# Fitting a helical minibinder to an integron gene cassette protein

The site on this integron gene cassette protein, from an uncultured bacterium, poses a mixed chemical problem. Aromatic and aliphatic side chains lie beside loops with exposed backbone, polar groups and charges of both signs. A 74-residue minibinder has to cover the greasy parts without stranding the polar ones. All structures here are modeled, so every effect on binding is a prediction rather than a measurement.

Target sequence: MKKFLSLMLGIISLNNVAYADDTFANLVIKMNGAGNNNTYFLCVEEGVGCVSIEAANHGRIYPLNPGTVENIVLINTRTLREYPTPLPASCAKPVNANQTLTMKGSIVKEANDKVYIRDLKCSVG

Starting binder sequence: MREAFREARDKYGITSEDIKKYIMILRGIRRYGHDEDRSLAQLNSNSPFLKDVKPSEVDDLIEFLEEVLEEEER

In silico complex, binder last:
Amino acid sequence: MKKFLSLMLGIISLNNVAYADDTFANLVIKMNGAGNNNTYFLCVEEGVGCVSIEAANHGRIYPLNPGTVENIVLINTRTLREYPTPLPASCAKPVNANQTLTMKGSIVKEANDKVYIRDLKCSVG
Amino acid sequence: MREAFREARDKYGITSEDIKKYIMILRGIRRYGHDEDRSLAQLNSNSPFLKDVKPSEVDDLIEFLEEVLEEEER
Repeated sequence: MKKFLSLMLGIISLNNVAYADDTFANLVIKMNGAGNNNTYFLCVEEGVGCVSIEAANHGRIYPLNPGTVENIVLINTRTLREYPTPLPASCAKPVNANQTLTMKGSIVKEANDKVYIRDLKCSVG
Repeated sequence: MREAFREARDKYGITSEDIKKYIMILRGIRRYGHDEDRSLAQLNSNSPFLKDVKPSEVDDLIEFLEEVLEEEER
């Protein structure tokens, strides 16, 4: 005897809230640095893909999986050199669905192909 | 595309790690709106290896590059 509700359509009572918030947060990236915008991509989520700094600076908002960003890496699109960038505490915050993580900083290239993000700061809102 | 790809790969010394990075860049272009994204224009203008990639080719190119890496894992 199954008070289980009959799968059949009892089922019916299965009202999926398909219209709930999507499962994504939002990512906004704004990076200063003359001449750096058209060279570098920033990879924020491992395995997902990388974002053009030039495109991001034109105000695009990117989907972000909820969670805490663990690593970010700049890639020079001409040489494919990678520049892992340390994350400050402001960027290591949990981000929930429908929140926006905003990353700001200045891309600096120094001698010997040393590239990093100066004054990297994040906010969640 | 395969023959031109192999010639370009040899000419520019493109490693499997480089291919992985191209895949990550292309995945971003696909995920974030490659039809309108300046990212594809940036890739086409900077890369000596991947040139003239059209938005309609991004998915197939990702698949092709992934196949190349799988063949090399033996």

Each mutant is built on and compared with the template, the best design up to that point. All changes are in the binder.

## Helix 2 and the target's strands

The first mutant combines M24K and I25L in helix 2. M24 lies against target G47, G49 and C50, with a backbone hydrogen bond to C50, while I25 rests on target F41. The predicted outcome is a gain of affinity, and this becomes the template. K24 keeps the backbone bond and adds a salt bridge to target E82, and L25 reaches target I75 and T77 as well as F41. Charge pairing and wider nonpolar coverage could each outweigh the loss of binder R27's hydrogen bond to target G47.

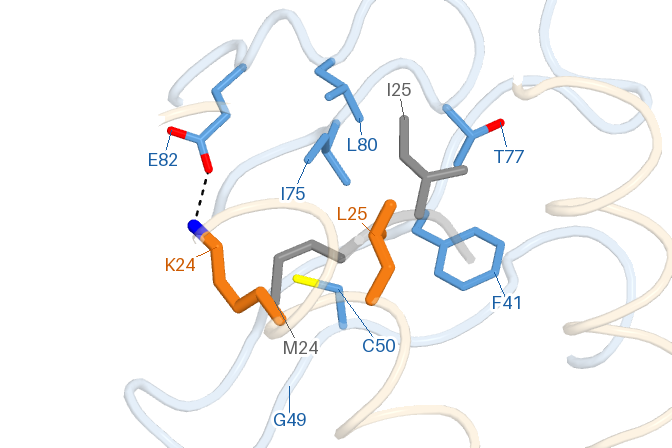
M24K and I25L near target F41, C50, I75, T77 and E82, with old side chains gray, new ones orange and target residues blue. Throughout, dashed lines are the polar contacts of just the one model drawn; the text counts only contacts that most of the models share.

K24Q, L25V, G33A and S47T come together. They alter the residues facing target E82 and F41, plus two that only graze target R60 and T77. According to the prediction, this mutant binds far worse than the template. No reliable pose emerges. Glutamine cannot form the salt bridge and valine has less reach, but no single change can be blamed.

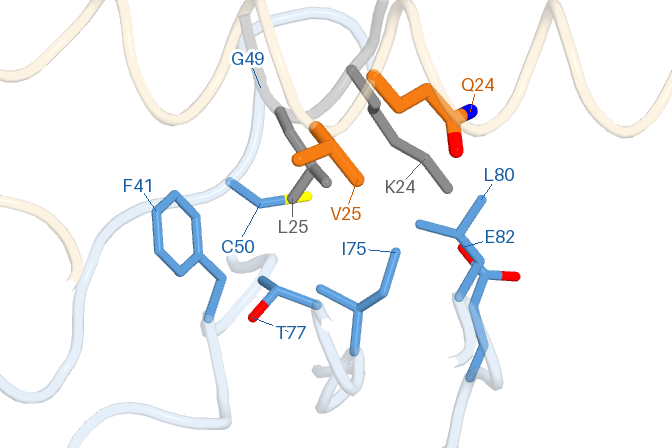
L25V and K24Q laid onto the earlier design's pose, near target F41, C50, I75, T77 and E82.

L25W and R31M replace the leucine on target F41, I75 and T77 and the arginine on target V48. Carrying both, the binder is probably much weaker than the template. The model cannot place it with confidence. Tryptophan may be too bulky for this spot, though R31M could also contribute.

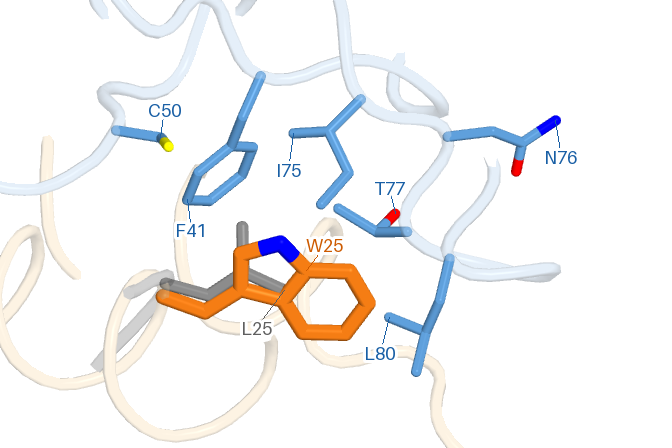
L25W laid onto the earlier design's pose, near target F41, I75, T77 and L80.

## Helix 3 and the polar rim

Q42E changes a glutamine that touches target N38 and F41 and hydrogen-bonds to target S52 and the N38 backbone. The predicted call is worse. E42 still touches N38, but loses both bonds and sits near target E54. The likely cost is trading an amide that can donate hydrogen bonds for an acid beside another acid.

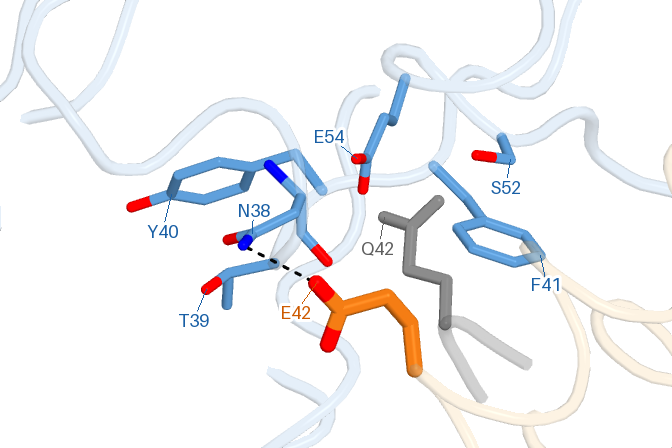
Q42E among target N38, F41, S52 and E54.

R38E and S47L follow. R38 leans on target A55 and H58, and S47, in the loop after helix 3, only brushes target T77. The prediction is a gain of affinity, and both changes join the template. L47 covers target T77, R78 and L80, while E38 hydrogen-bonds to target H58 but lies near E54. Binder L43 gains target F41, and Q42 exchanges its bond to target N38 for one to E54. Added nonpolar burial is a plausible reason, although neither change is tested alone.

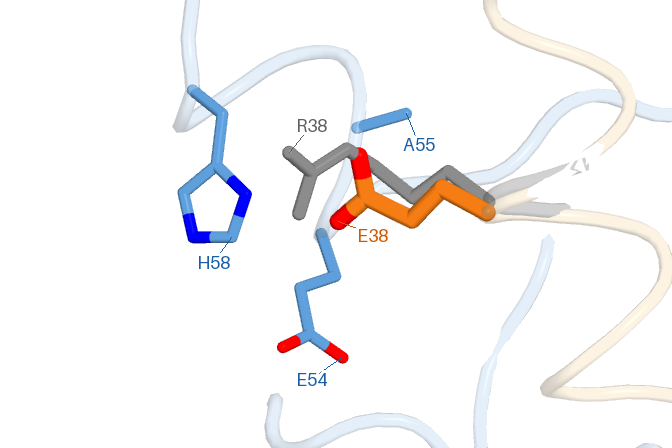
R38E beside target E54, A55 and H58.

Q42N shortens the glutamine now bonded to target S52 and E54. This mutant is predicted to bind far worse than the template. N42 retains only its contact with target N38, and binder L43 and L47 both lose target T77. Taken with Q42E, this suggests that the position needs both a neutral amide and glutamine's length.

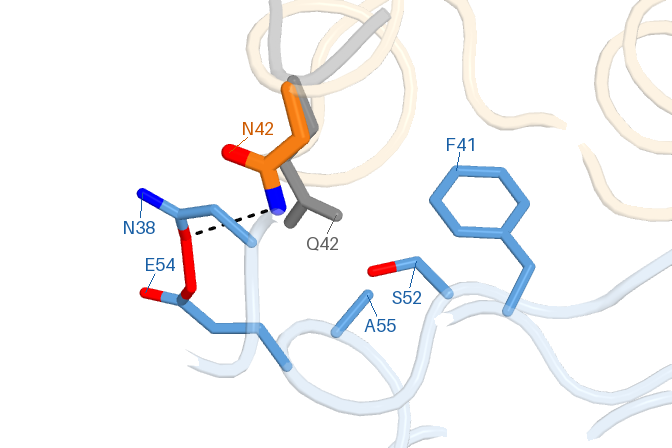
Q42N near target N38, F41, S52 and E54.

S39D replaces a small helix 3 residue touching target F41. With it, the binder is probably weaker than the template. D39 stays on F41 and forms a salt bridge to target R60, while binder Y32 loses its backbone bond to R60. The new bridge may not repay the cost of holding a carboxylate against an aromatic ring.

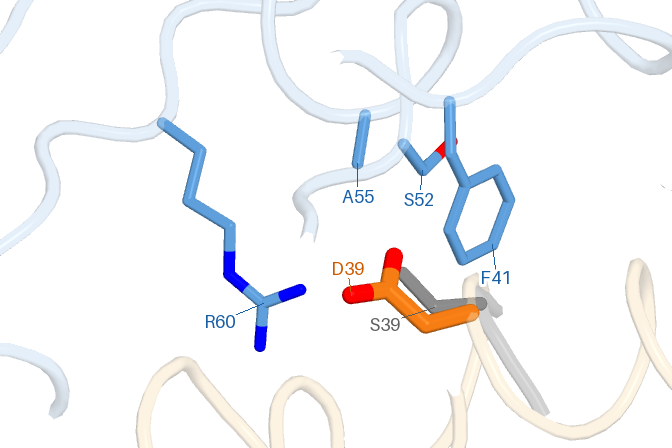
S39D with target F41, S52, A55 and R60.

## Along helix 2

R27L changes an arginine that only skims target G47, V48 and G49. The predicted call is no difference, and the template stands. Leucine is just as marginal there, so it presumably buries little.

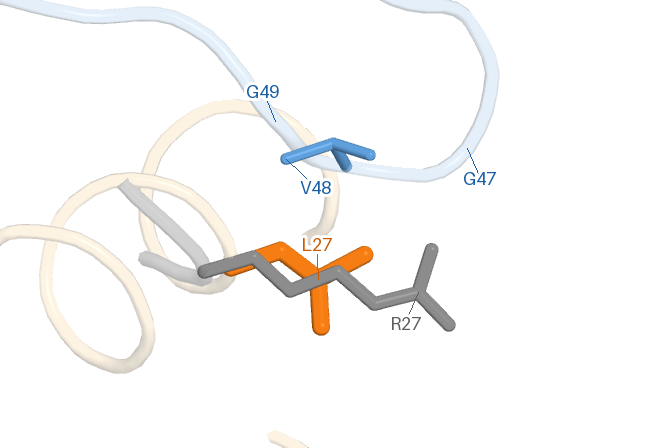
R27L beside target G47, V48 and G49.

K21T replaces a lysine that lies across target I75, L80 and E82 and hydrogen-bonds to the L80 backbone. The predicted result is a gain of affinity, and T21 is carried forward. Threonine touches the same residues and hydrogen-bonds to E82 instead. A short side chain with a methyl and a hydroxyl may suit this partly greasy edge with less flexibility to surrender, though contacts also shift elsewhere.

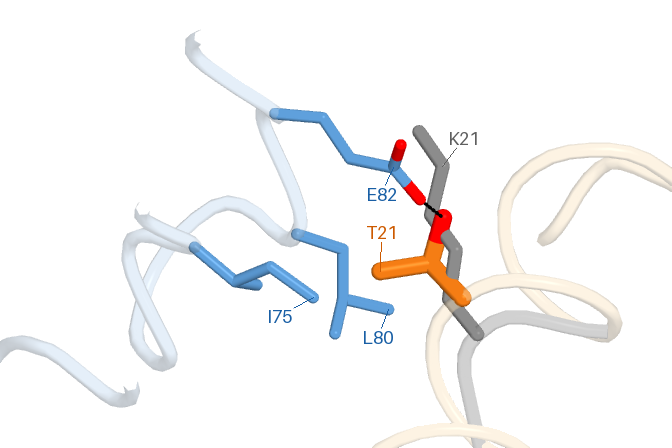
K21T against target I75, L80 and E82.

The next mutant carries D10E, E17S, H34Q and N44Q. Of the old residues, only H34 has a steady partner, target R60. According to the prediction, it binds better than the template, and all four changes are kept. Q34 touches target V51 and hydrogen-bonds to the backbone of target C50 and S52, while the other three remain off the interface. An amide suits exposed backbone, making H34Q the likeliest contributor, but it is not isolated.

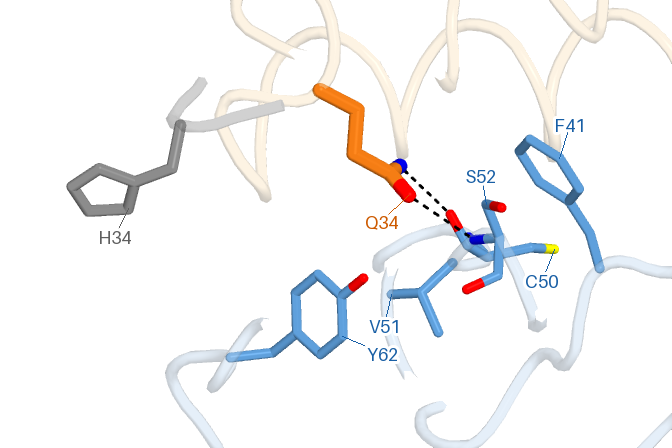
H34Q near target C50, V51, S52 and Y62, with the old binder laid onto the new pose.

## The ends of helix 3 and the neighboring face of helix 2

D37P replaces an aspartate at the start of helix 3 that forms a salt bridge with target R60. Carrying it, the binder is probably stronger, and it becomes the template. P37 has no lasting target contact, but binder K24 gains target I75, I29 gains F41 and E36 gains A55, while Q34 loses its bond to C50. Proline often suits a helix's first turn and may steady the geometry here.

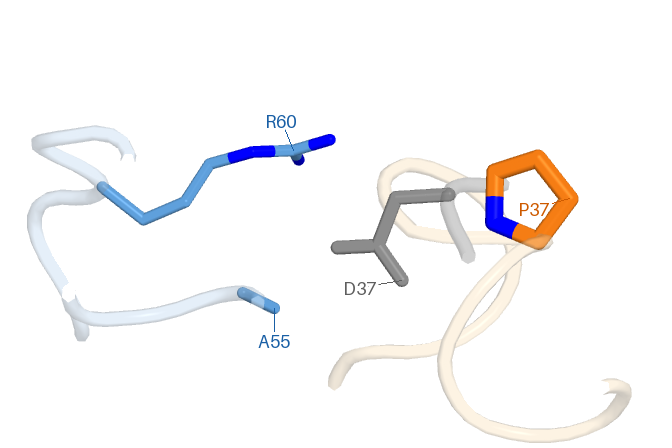
D37P near target A55 and R60.

R27K and L40F alter the arginine skimming target G47 to G49 and a helix 3 leucine with no steady target partner. The predicted call is far worse. Neither new side chain gains a real contact. Binder K24 loses target I75 and its backbone bond to target C50, which bonds to binder G28 instead. Helix 2 appears to have shifted, though the changed residues' own contacts do not explain why.

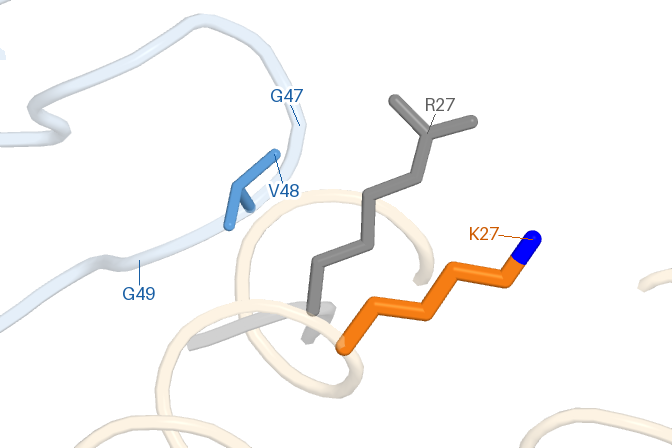
R27K beside target G47, V48 and G49.

G28M and N46D come next. G28 sits just off target V48, G49 and C50, while N46 hydrogen-bonds to target T77, R78 and the N38 backbone. The predicted outcome is a large loss of affinity. The modeled complex has no dependable arrangement. Methionine may crowd the target loop, and aspartate lacks asparagine's hydrogen-bond donor; either could be responsible.

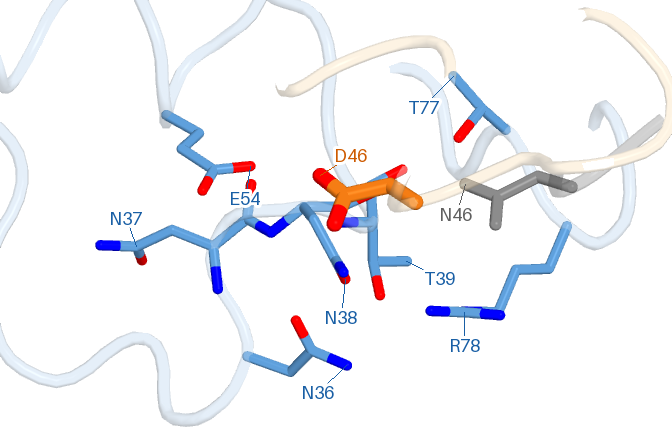
N46D laid onto the earlier design's pose, near target N38, T77 and R78.

## The binder's loop and the interface margins

K51R and K54S change two loop lysines with no steady hold on the target. This mutant is predicted to bind about as well as the template, which is retained. Both replacements also stay clear of the target, probably explaining the indifference.

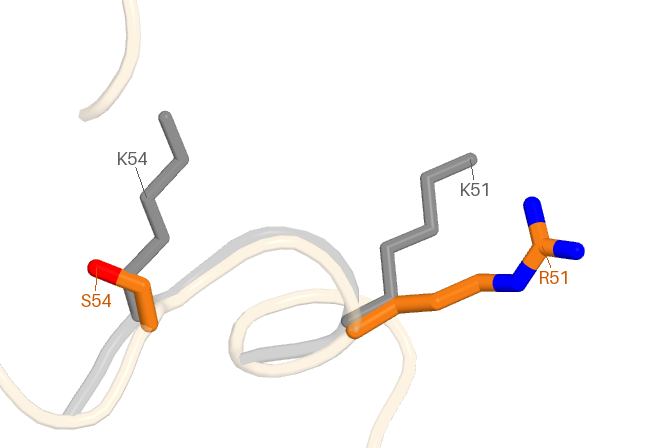
K51R and K54S, with no target residue close enough to draw.

R27K returns with A41R, pairing the marginal contact at target G47 to G49 with a helix 3 position off the interface. With these, the binder is probably no different from the template, and neither is adopted. K27 still only skims the loop, and R41 finds no partner. This tolerance points to L40F as the likelier culprit in the earlier pair, perhaps by disturbing the binder's own packing.

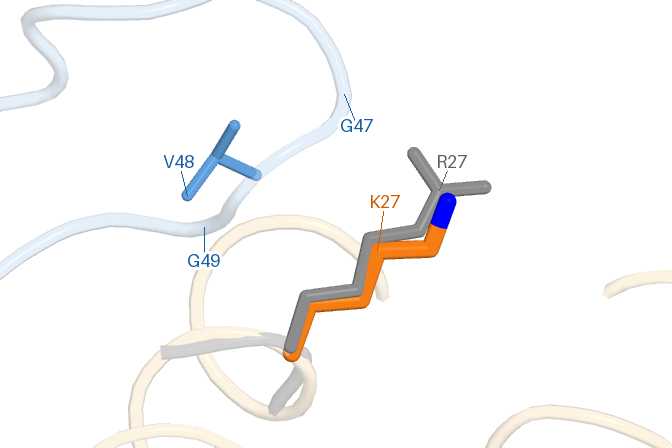
R27K near target G47, V48 and G49.

K51R is then tried alone, at a loop position without a steady target contact. The predicted call is no difference, so K51 stays. Arginine preserves the charge and likewise finds no partner.

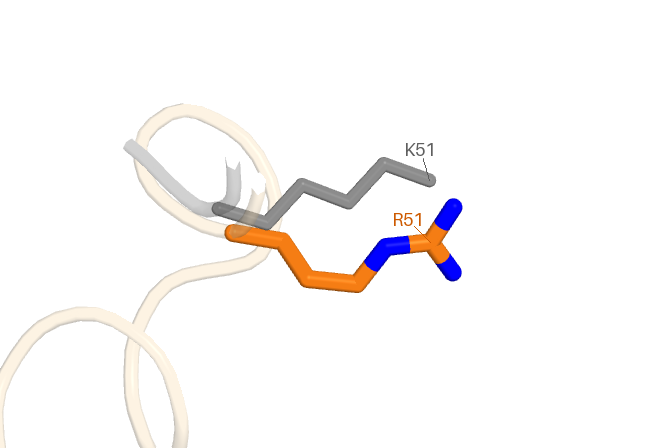
K51R, with no target residue within drawing range.

R31N and D35N alter helix 2, where R31 rests on target V48 and D35 makes a backbone hydrogen bond to target R60. The prediction is a large loss of affinity. N31 gains a bond to the V48 backbone, but N35 loses the target. Binder K24 also loses its backbone bond to target C50, and Q42 its bond to target S52. One new bond apparently cannot offset these losses, and the two changes cannot be separated.

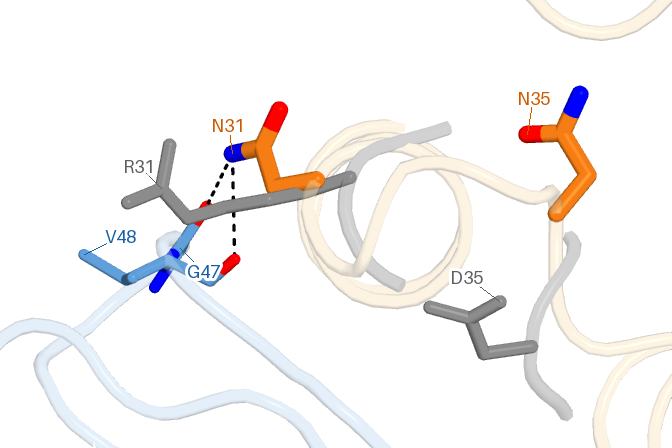
R31N and D35N near target G47 and V48, with the old binder laid onto the new pose.

## The assembled interface

The best design is the template established by D37P, which also carries D10E, E17S, K21T, M24K, I25L, H34Q, R38E, N44Q and S47L. It is predicted to bind far better than the start, with a confidently modeled interface.

Final binder sequence: MREAFREAREKYGITSSDIKTYIKLLRGIRRYGQDEPESLAQLQSNLPFLKDVKPSEVDDLIEFLEEVLEEEER

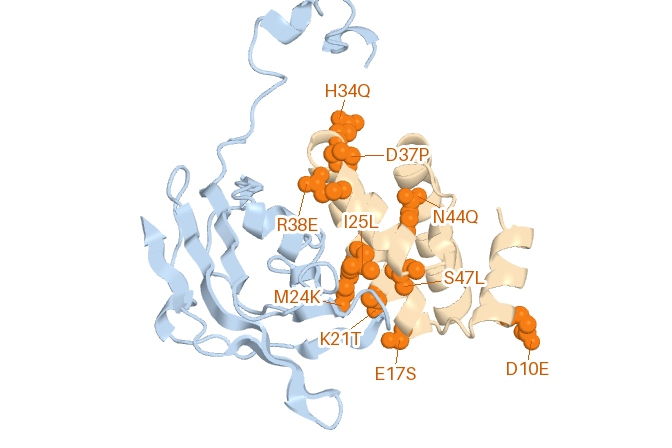
The final complex, with the target pale blue, the binder pale orange and side chains that differ from the start as orange spheres.

The predictions favor medium aliphatic side chains over target F41, I75, T77 and L80, supplied by binder L25, I29, L43 and L47. They favor threonine at binder position 21 and lysine at 24 beside target E82, with the backbone bond from K24 to target C50 intact. Binder Y32 covers target V51, Y62 and P63.

On the polar rim, they favor glutamine at binder position 42, facing target N38 and S52, and keeping N46 bonded to target N38, T77 and R78. Proline suits position 37, while binder E36 and E38 pair with target R60. Binder positions 27 and 51 appear to offer little.

The models argue against a shorter or acidic residue at binder position 42 and against aspartate at 39. With less certainty, since these changes came in combinations, they discourage valine or tryptophan at 25, bulk at 28 or 40, aspartate at 46, and replacing R31 or D35.